# A nanobody against a bacterial DUF5666 domain-containing protein

The starting design is a nanobody that lays its CDR2 and nearby framework across the strands of a bacterial DUF5666 domain-containing protein, with CDR3 beside an adjoining loop. All structures and binding outcomes here are predictions, untested by experiment.

Target sequence: MFRRLSLLTTLCLLAAAGVARSTTVIPPSFEALVSSANTIFVGEVMNVRAEWDTTPSGRAIITLVTFRVEEVWKGNLGAVTQLEFLGGEIGELGMKVEGMPVFRLGQRDVLFVSDEVRTVSPLVGFMHGRMRVERDTVSGVDRVRTFDGRALGSVVQIGPQRATPSLASITPMRLSDLASAVRARAAAARQR

Starting nanobody: QVQLQESGGGLVQPGGSLRLSCAASGSVSLIKEIGWYRQPPGKQREWVATIFDNGFTLYADSVKGRFAISRDNAKNTVYLQMNDLKPEDTAVYYCNAQTKYGGSWGQGTQVTVSS

Co-folded model of the target and the binder:
Amino acid sequence: MFRRLSLLTTLCLLAAAGVARSTTVIPPSFEALVSSANTIFVGEVMNVRAEWDTTPSGRAIITLVTFRVEEVWKGNLGAVTQLEFLGGEIGELGMKVEGMPVFRLGQRDVLFVSDEVRTVSPLVGFMHGRMRVERDTVSGVDRVRTFDGRALGSVVQIGPQRATPSLASITPMRLSDLASAVRARAAAARQR
Amino acid sequence: QVQLQESGGGLVQPGGSLRLSCAASGSVSLIKEIGWYRQPPGKQREWVATIFDNGFTLYADSVKGRFAISRDNAKNTVYLQMNDLKPEDTAVYYCNAQTKYGGSWGQGTQVTVSS
Repeated sequence: MFRRLSLLTTLCLLAAAGVARSTTVIPPSFEALVSSANTIFVGEVMNVRAEWDTTPSGRAIITLVTFRVEEVWKGNLGAVTQLEFLGGEIGELGMKVEGMPVFRLGQRDVLFVSDEVRTVSPLVGFMHGRMRVERDTVSGVDRVRTFDGRALGSVVQIGPQRATPSLASITPMRLSDLASAVRARAAAARQR
Repeated sequence: QVQLQESGGGLVQPGGSLRLSCAASGSVSLIKEIGWYRQPPGKQREWVATIFDNGFTLYADSVKGRFAISRDNAKNTVYLQMNDLKPEDTAVYYCNAQTKYGGSWGQGTQVTVSS
């Protein structure tokens, strides 16, 4: 039968790190996102549910996000999958984790997921392992934005920030082009 | 490696019930989720229900309220209880187990809802 190993590890890490100013996350390059992820998929948020989870140091709030899987670019998934994030709200009580992504029903995302057991988030690079998918309602074309909503024109823009004019007429890249880039990079990584 | 064996299919009248079983063997500790899928005649395979390793369950809209997925950890078996069956539920039903190393499919079991 199944075991939930990730929950125990995540909660132990939180208990140890409760006072620190927090996690500083260097934005991974595109190559690092692809190589570090065990699974890369496009999903639509079907359910967001906060729960209490018990640790040796007390109770913590976790958020379970369930996705309908639209495409799998790396790894293996069924028609639905669930990711667990530390933090969330139950009633009037909340637990905020800096940099933790917030998901809403119907939102579509590209997710770079790691099996690394010691993180409080399943995403490679924390917030950077999530890219937003938005459909142009006129053309019907799906395009990609960064986790914080900026246009992503090409994969070379992923990673440590470059001095790029934000007022430029940058067209967000097509989701299909990102998929091709991911698949090509994942294939190249097997050359090691 | 995970091996899956479905059972419990058969012929049933509309409004009837069946319980499908999916027995898992091999590296069962690696399973993150087990899902039921079905392939109606002449159509693509479609998702029906999933149970995750944390016990959370999800259902396709077409079966909500009629189907229930559950598991028995002692037997490494996942069940699909199908109630109030309709002719459109006629399909070959497959279970699928997902691990980080890939998915495994069973061979399928036929469910036929007559008339």

Numbering runs sequentially along each chain, without an antibody scheme. The binder's framework residue Trp47 rests on target Met46, Ala79 and Val80, while its Tyr37 hydrogen-bonds to the Ala79 backbone. In CDR2, Thr50, Phe52, Phe56 and Leu58 cover the strands, and Asn54 hydrogen-bonds to target Gln82. Binder Lys32 forms a salt bridge with target Asp115. Every change is made on the template, the best design so far.

Step 1. T50N+F52Y+L58I alters three binder residues that meet target Val80, with Phe52 also covering Thr81 and Gln82, and Leu58 reaching Met46 and Thr66. The change is predicted to hurt badly. No reliable pose emerges. Added polarity around a valine may be costly, but the three effects cannot be separated.

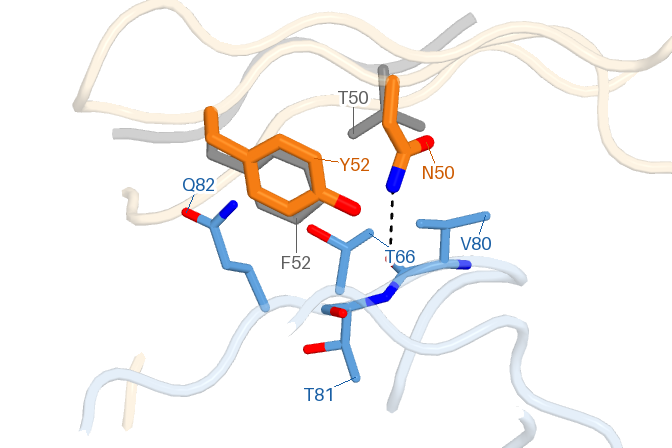
F52Y and T50N near target Thr66, Val80, Thr81 and Gln82, with old side chains gray, new ones orange and target residues blue. Here and below, any dashes link polar atoms that lie close in one sampled model; the discussion ignores those that don't recur across predictions.

Step 2. E33F+F52N replaces the same phenylalanine along with Glu33, which grazes target Gly78, Val80 and Thr81. Predicted binding is far weaker than the template's. The placement is uncertain, and a ring at 33 apparently cannot stand in for one at 52.

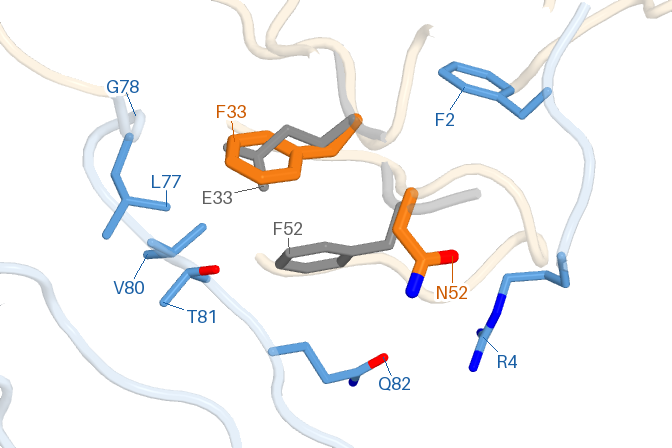
F52N and E33F, overlaid on the template's pose, near target Gly78, Val80, Thr81 and Gln82.

Step 3. Q98R changes a CDR3 glutamine lying against target Leu77 and Gly78. The variant loses heavily on predicted affinity. It finds no dependable pose, perhaps because a long, charged side chain suits this uncharged stretch of loop poorly.

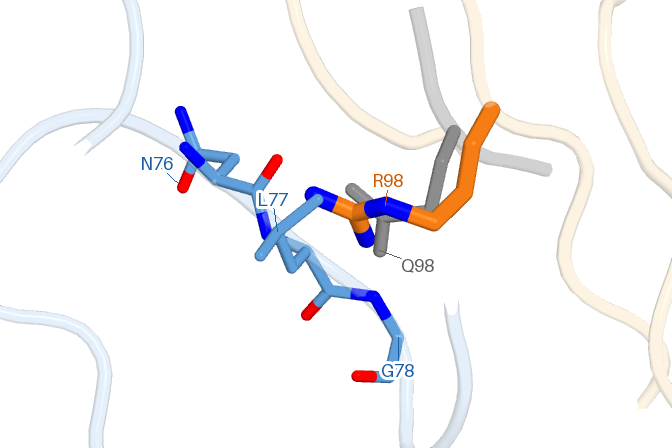
Q98R beside target Asn76, Leu77 and Gly78.

Step 4. F52I alone replaces the ring over target Val80, Thr81 and Gln82. The template is predicted to be much the better binder. The variant cannot be placed with confidence, which suggests that hydrophobicity is not enough here and the broad, flat ring matters.

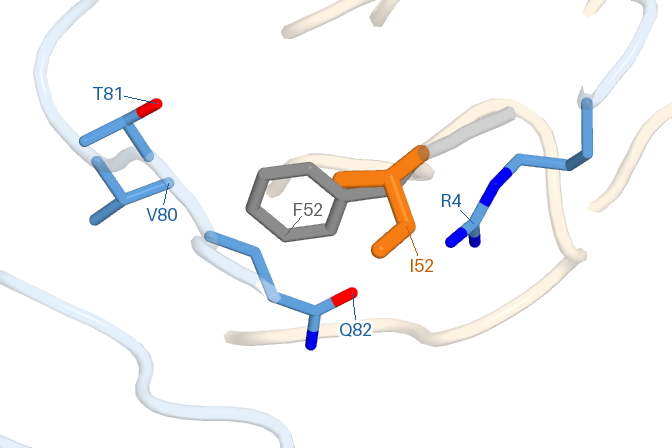
F52I, overlaid on the template's pose, near target Val80, Thr81 and Gln82.

Step 5. D53G+F56W+G102F changes Asp53, which has no stable contact, Phe56, which lies on target Asn47 and Arg49, and Gly102, which brushes target Asn76. The target is expected to be bound far less well. With no trustworthy pose, extra bulk and a looser CDR2 both remain possible causes.

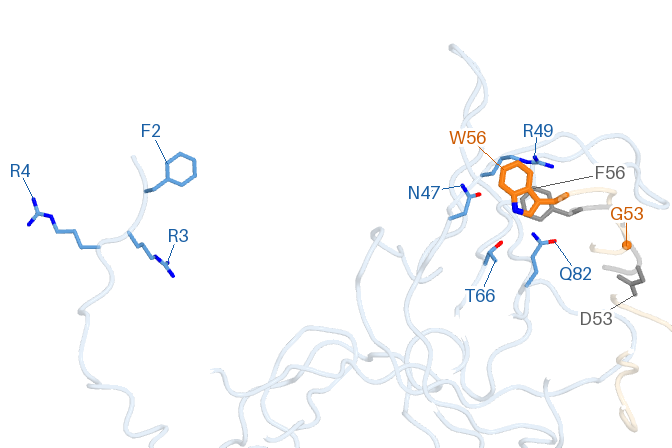
F56W and D53G near target Asn47, Arg49, Thr66 and Gln82.

Step 6. I31L+I34V+F52N changes two CDR1 residues without lasting target contacts, plus the ring over target Val80 to Gln82. In the prediction, this does serious harm. The pose is unresolved, and losing Phe52 is the likeliest cause, given step 4.

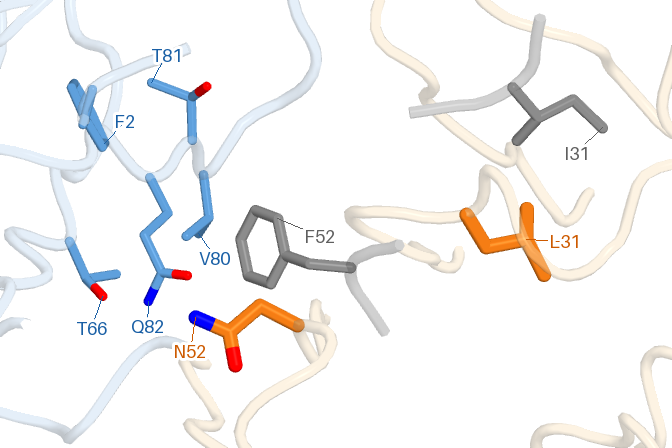
F52N and I31L with target Thr66, Val80, Thr81 and Gln82.

Step 7. E33Y+T50F+D53K changes the lightly touching Glu33, Thr50 on target Val80, and the noncontacting Asp53. Computed binding falls far below the template's. No convincing pose is found. Two new rings may crowd the Val80 area, though the charge reversal could also contribute.

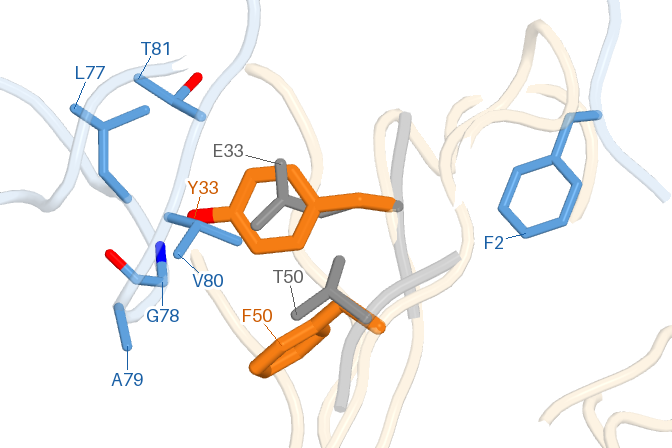
E33Y and T50F, overlaid on the template's pose, near target Gly78, Ala79, Val80 and Thr81.

Step 8. V28I+F56L+L58K changes noncontacting Val28, Phe56 on target Asn47 and Arg49, and Leu58 on target Met46, Thr66 and Val80. The variant loses by a wide margin on predicted affinity. Its placement is unreliable. A charge on that largely nonpolar patch is a plausible cause, as is the lost ring.

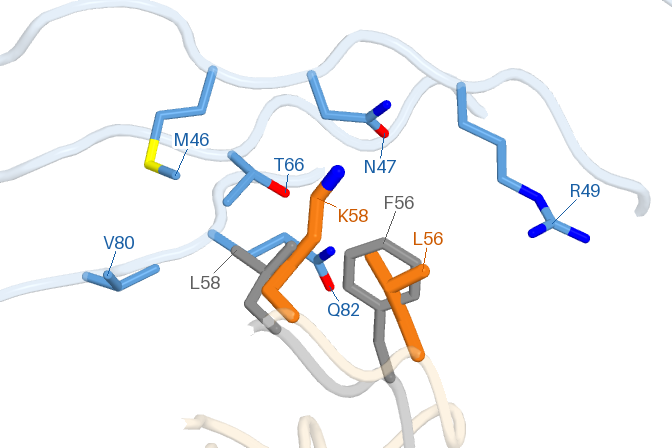
L58K and F56L near target Met46, Asn47, Arg49, Thr66 and Val80.

Step 9. I31R+I34L+L58I changes two CDR1 residues lacking stable contacts and the leucine on target Met46, Thr66 and Val80. The variant is the better predicted binder and becomes the template. Ile58 keeps Met46 and Thr66, but both it and Phe52 lose Val80, while Arg31 and Leu34 make no lasting contact. These contacts do not explain the gain, though they suggest L58I was not the main problem in step 1.

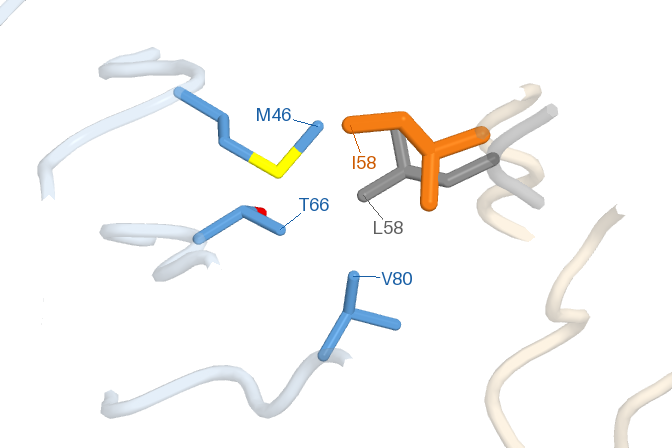
L58I beside target Met46, Thr66 and Val80.

Step 10. K32G+N54S+Q98F changes Lys32, now without a stable partner, Asn54, hydrogen-bonded to target Gln82, and Gln98 on target Leu77 and Gly78. The target should be bound about as well as before, by prediction, so the template stays. Phe98 keeps the loop contacts, Ser54 only grazes Gln82, and Thr50 leaves Val80. A new hydrogen bond from binder Glu33 to the Gln82 backbone may offset the losses.

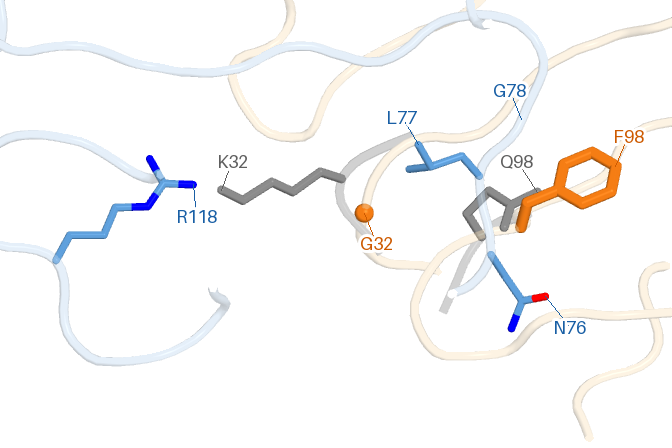
Q98F and K32G with target Asn76, Leu77, Gly78 and Arg118.

Step 11. K32W+E33R+F52H changes noncontacting Lys32, Glu33, which in this template hydrogen-bonds to target Thr81, and Phe52, now on target Thr66, Thr81 and Gln82. The change is predicted to be very damaging. No firm pose results. Histidine may be too small and polar for 52, although its companions could share the blame.

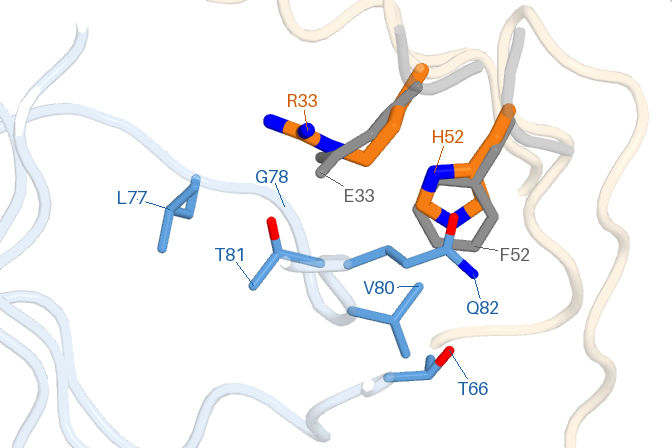
E33R and F52H, overlaid on the template's pose, near target Thr66, Val80, Thr81 and Gln82.

Step 12. I58V trims one carbon from the side chain on target Met46 and Thr66. Predicted binding is stronger, and the variant becomes the template. Val58 retains only Met46. Since it gains no contact, the benefit may come from an easier fit against the strands.

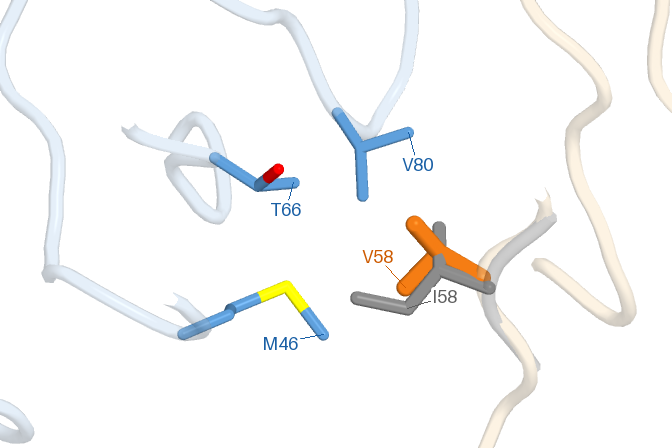
I58V beside target Met46, Thr66 and Val80.

Step 13. Y101L+G102T changes two CDR3 residues that just brush target Asn76. The variant loses on predicted affinity and is dropped. Both replacements still graze Asn76, and binder Lys100 gains contact with target Asp115. The contacts leave the loss unexplained, though threonine may restrict a backbone shape that glycine allows.

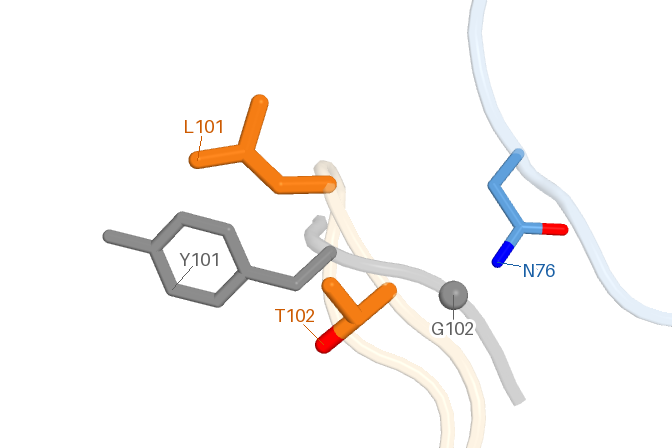
Y101L and G102T beside target Asn76.

Step 14. R31I+E33D restores the original isoleucine at a noncontacting position and shortens the glutamate hydrogen-bonded to target Thr81. The variant is by far the better predicted binder and becomes the template. Asp33 gives up that bond and only grazes Val80, Ile31 makes no stable contact, and Val58 now rests on Val80. A shorter acid may let CDR2 settle better, but neither change is tested alone.

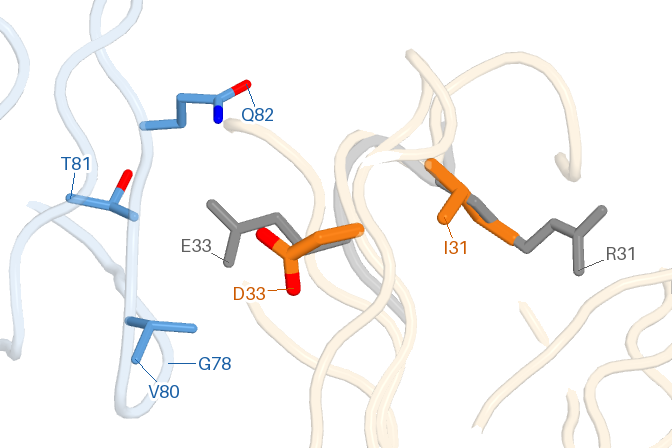
E33D and R31I with target Gly78, Val80, Thr81 and Gln82.

Step 15. K32R+F52Q changes Lys32, in slight contact with target Asp115, and Phe52, which spans target Thr66, Val80, Thr81 and Gln82. The target is expected to be bound much more weakly. No credible pose remains. Arginine preserves the charge, so suspicion falls on the lost ring.

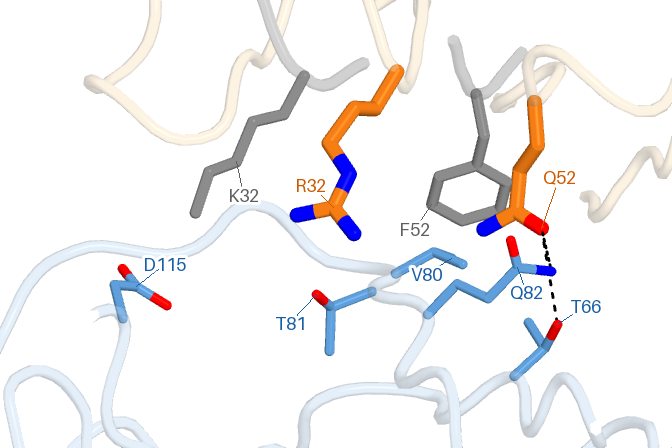
F52Q and K32R with target Thr66, Val80, Thr81, Gln82 and Asp115.

Step 16. F52N+F56Q replaces that same ring and the one on target Asn47 and Arg49. The change is predicted to hurt severely. The pose is again uncertain, probably because two small amides cannot cover the strands as the rings do.

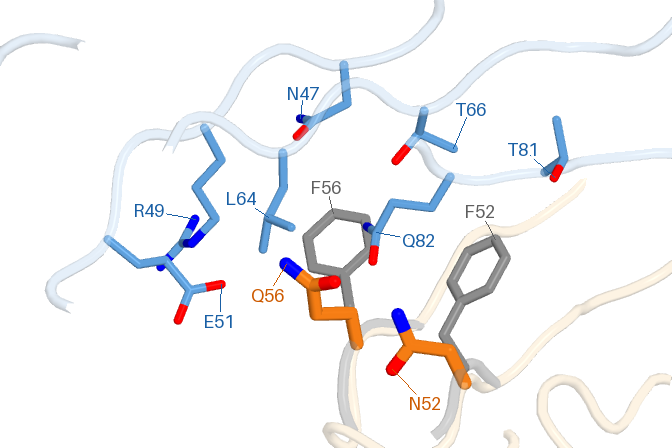
F52N and F56Q, overlaid on the template's pose, near target Asn47, Arg49, Thr66, Thr81 and Gln82.

The best design comes from step 14 and differs from the start by E33D+I34L+L58V. Its interface is confidently modelled, and its predicted binding is far better than the starting design's.

Final nanobody: QVQLQESGGGLVQPGGSLRLSCAASGSVSLIKDLGWYRQPPGKQREWVATIFDNGFTVYADSVKGRFAISRDNAKNTVYLQMNDLKPEDTAVYYCNAQTKYGGSWGQGTQVTVSS

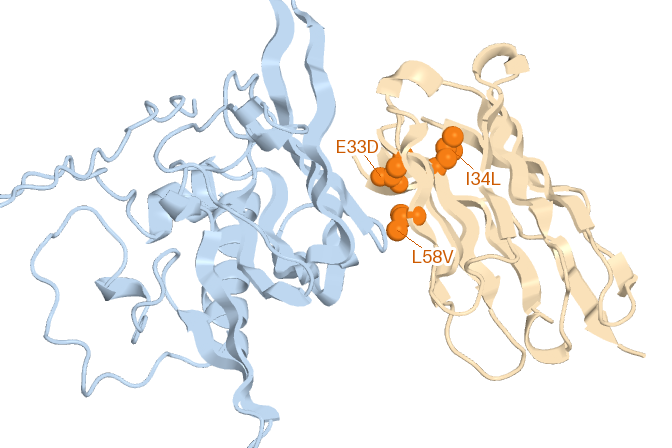
The whole final complex, with the target pale blue, the binder pale orange and side chains that differ from the start as orange spheres.

The predictions favor a binder centered on the target's Ala79 to Gln82 stretch and nearby Met46. Phenylalanine at binder position 52 is the clearest preference, as every variant replacing it fares far worse, though only isoleucine is tried alone. Around it, the favored design keeps Trp47 and Thr50 on Val80, Tyr37 bonded to the Ala79 backbone, Asn54 bonded to Gln82, and Phe56 over Asn47 and Arg49. Position 58 favors a small hydrophobic side chain, valine over isoleucine. Aspartate suits 33, at least alongside Ile31, while 98 accepts glutamine or, in combination, phenylalanine.

The predictions argue against arginine at 98 and, less directly, against lysine at 58, bulky residues at 33 and 50, and replacing Phe56 or the Tyr101 and Gly102 pair. The starting salt bridge to Asp115 appears dispensable, and a snug fit on the strands seems to matter more than added polar contacts.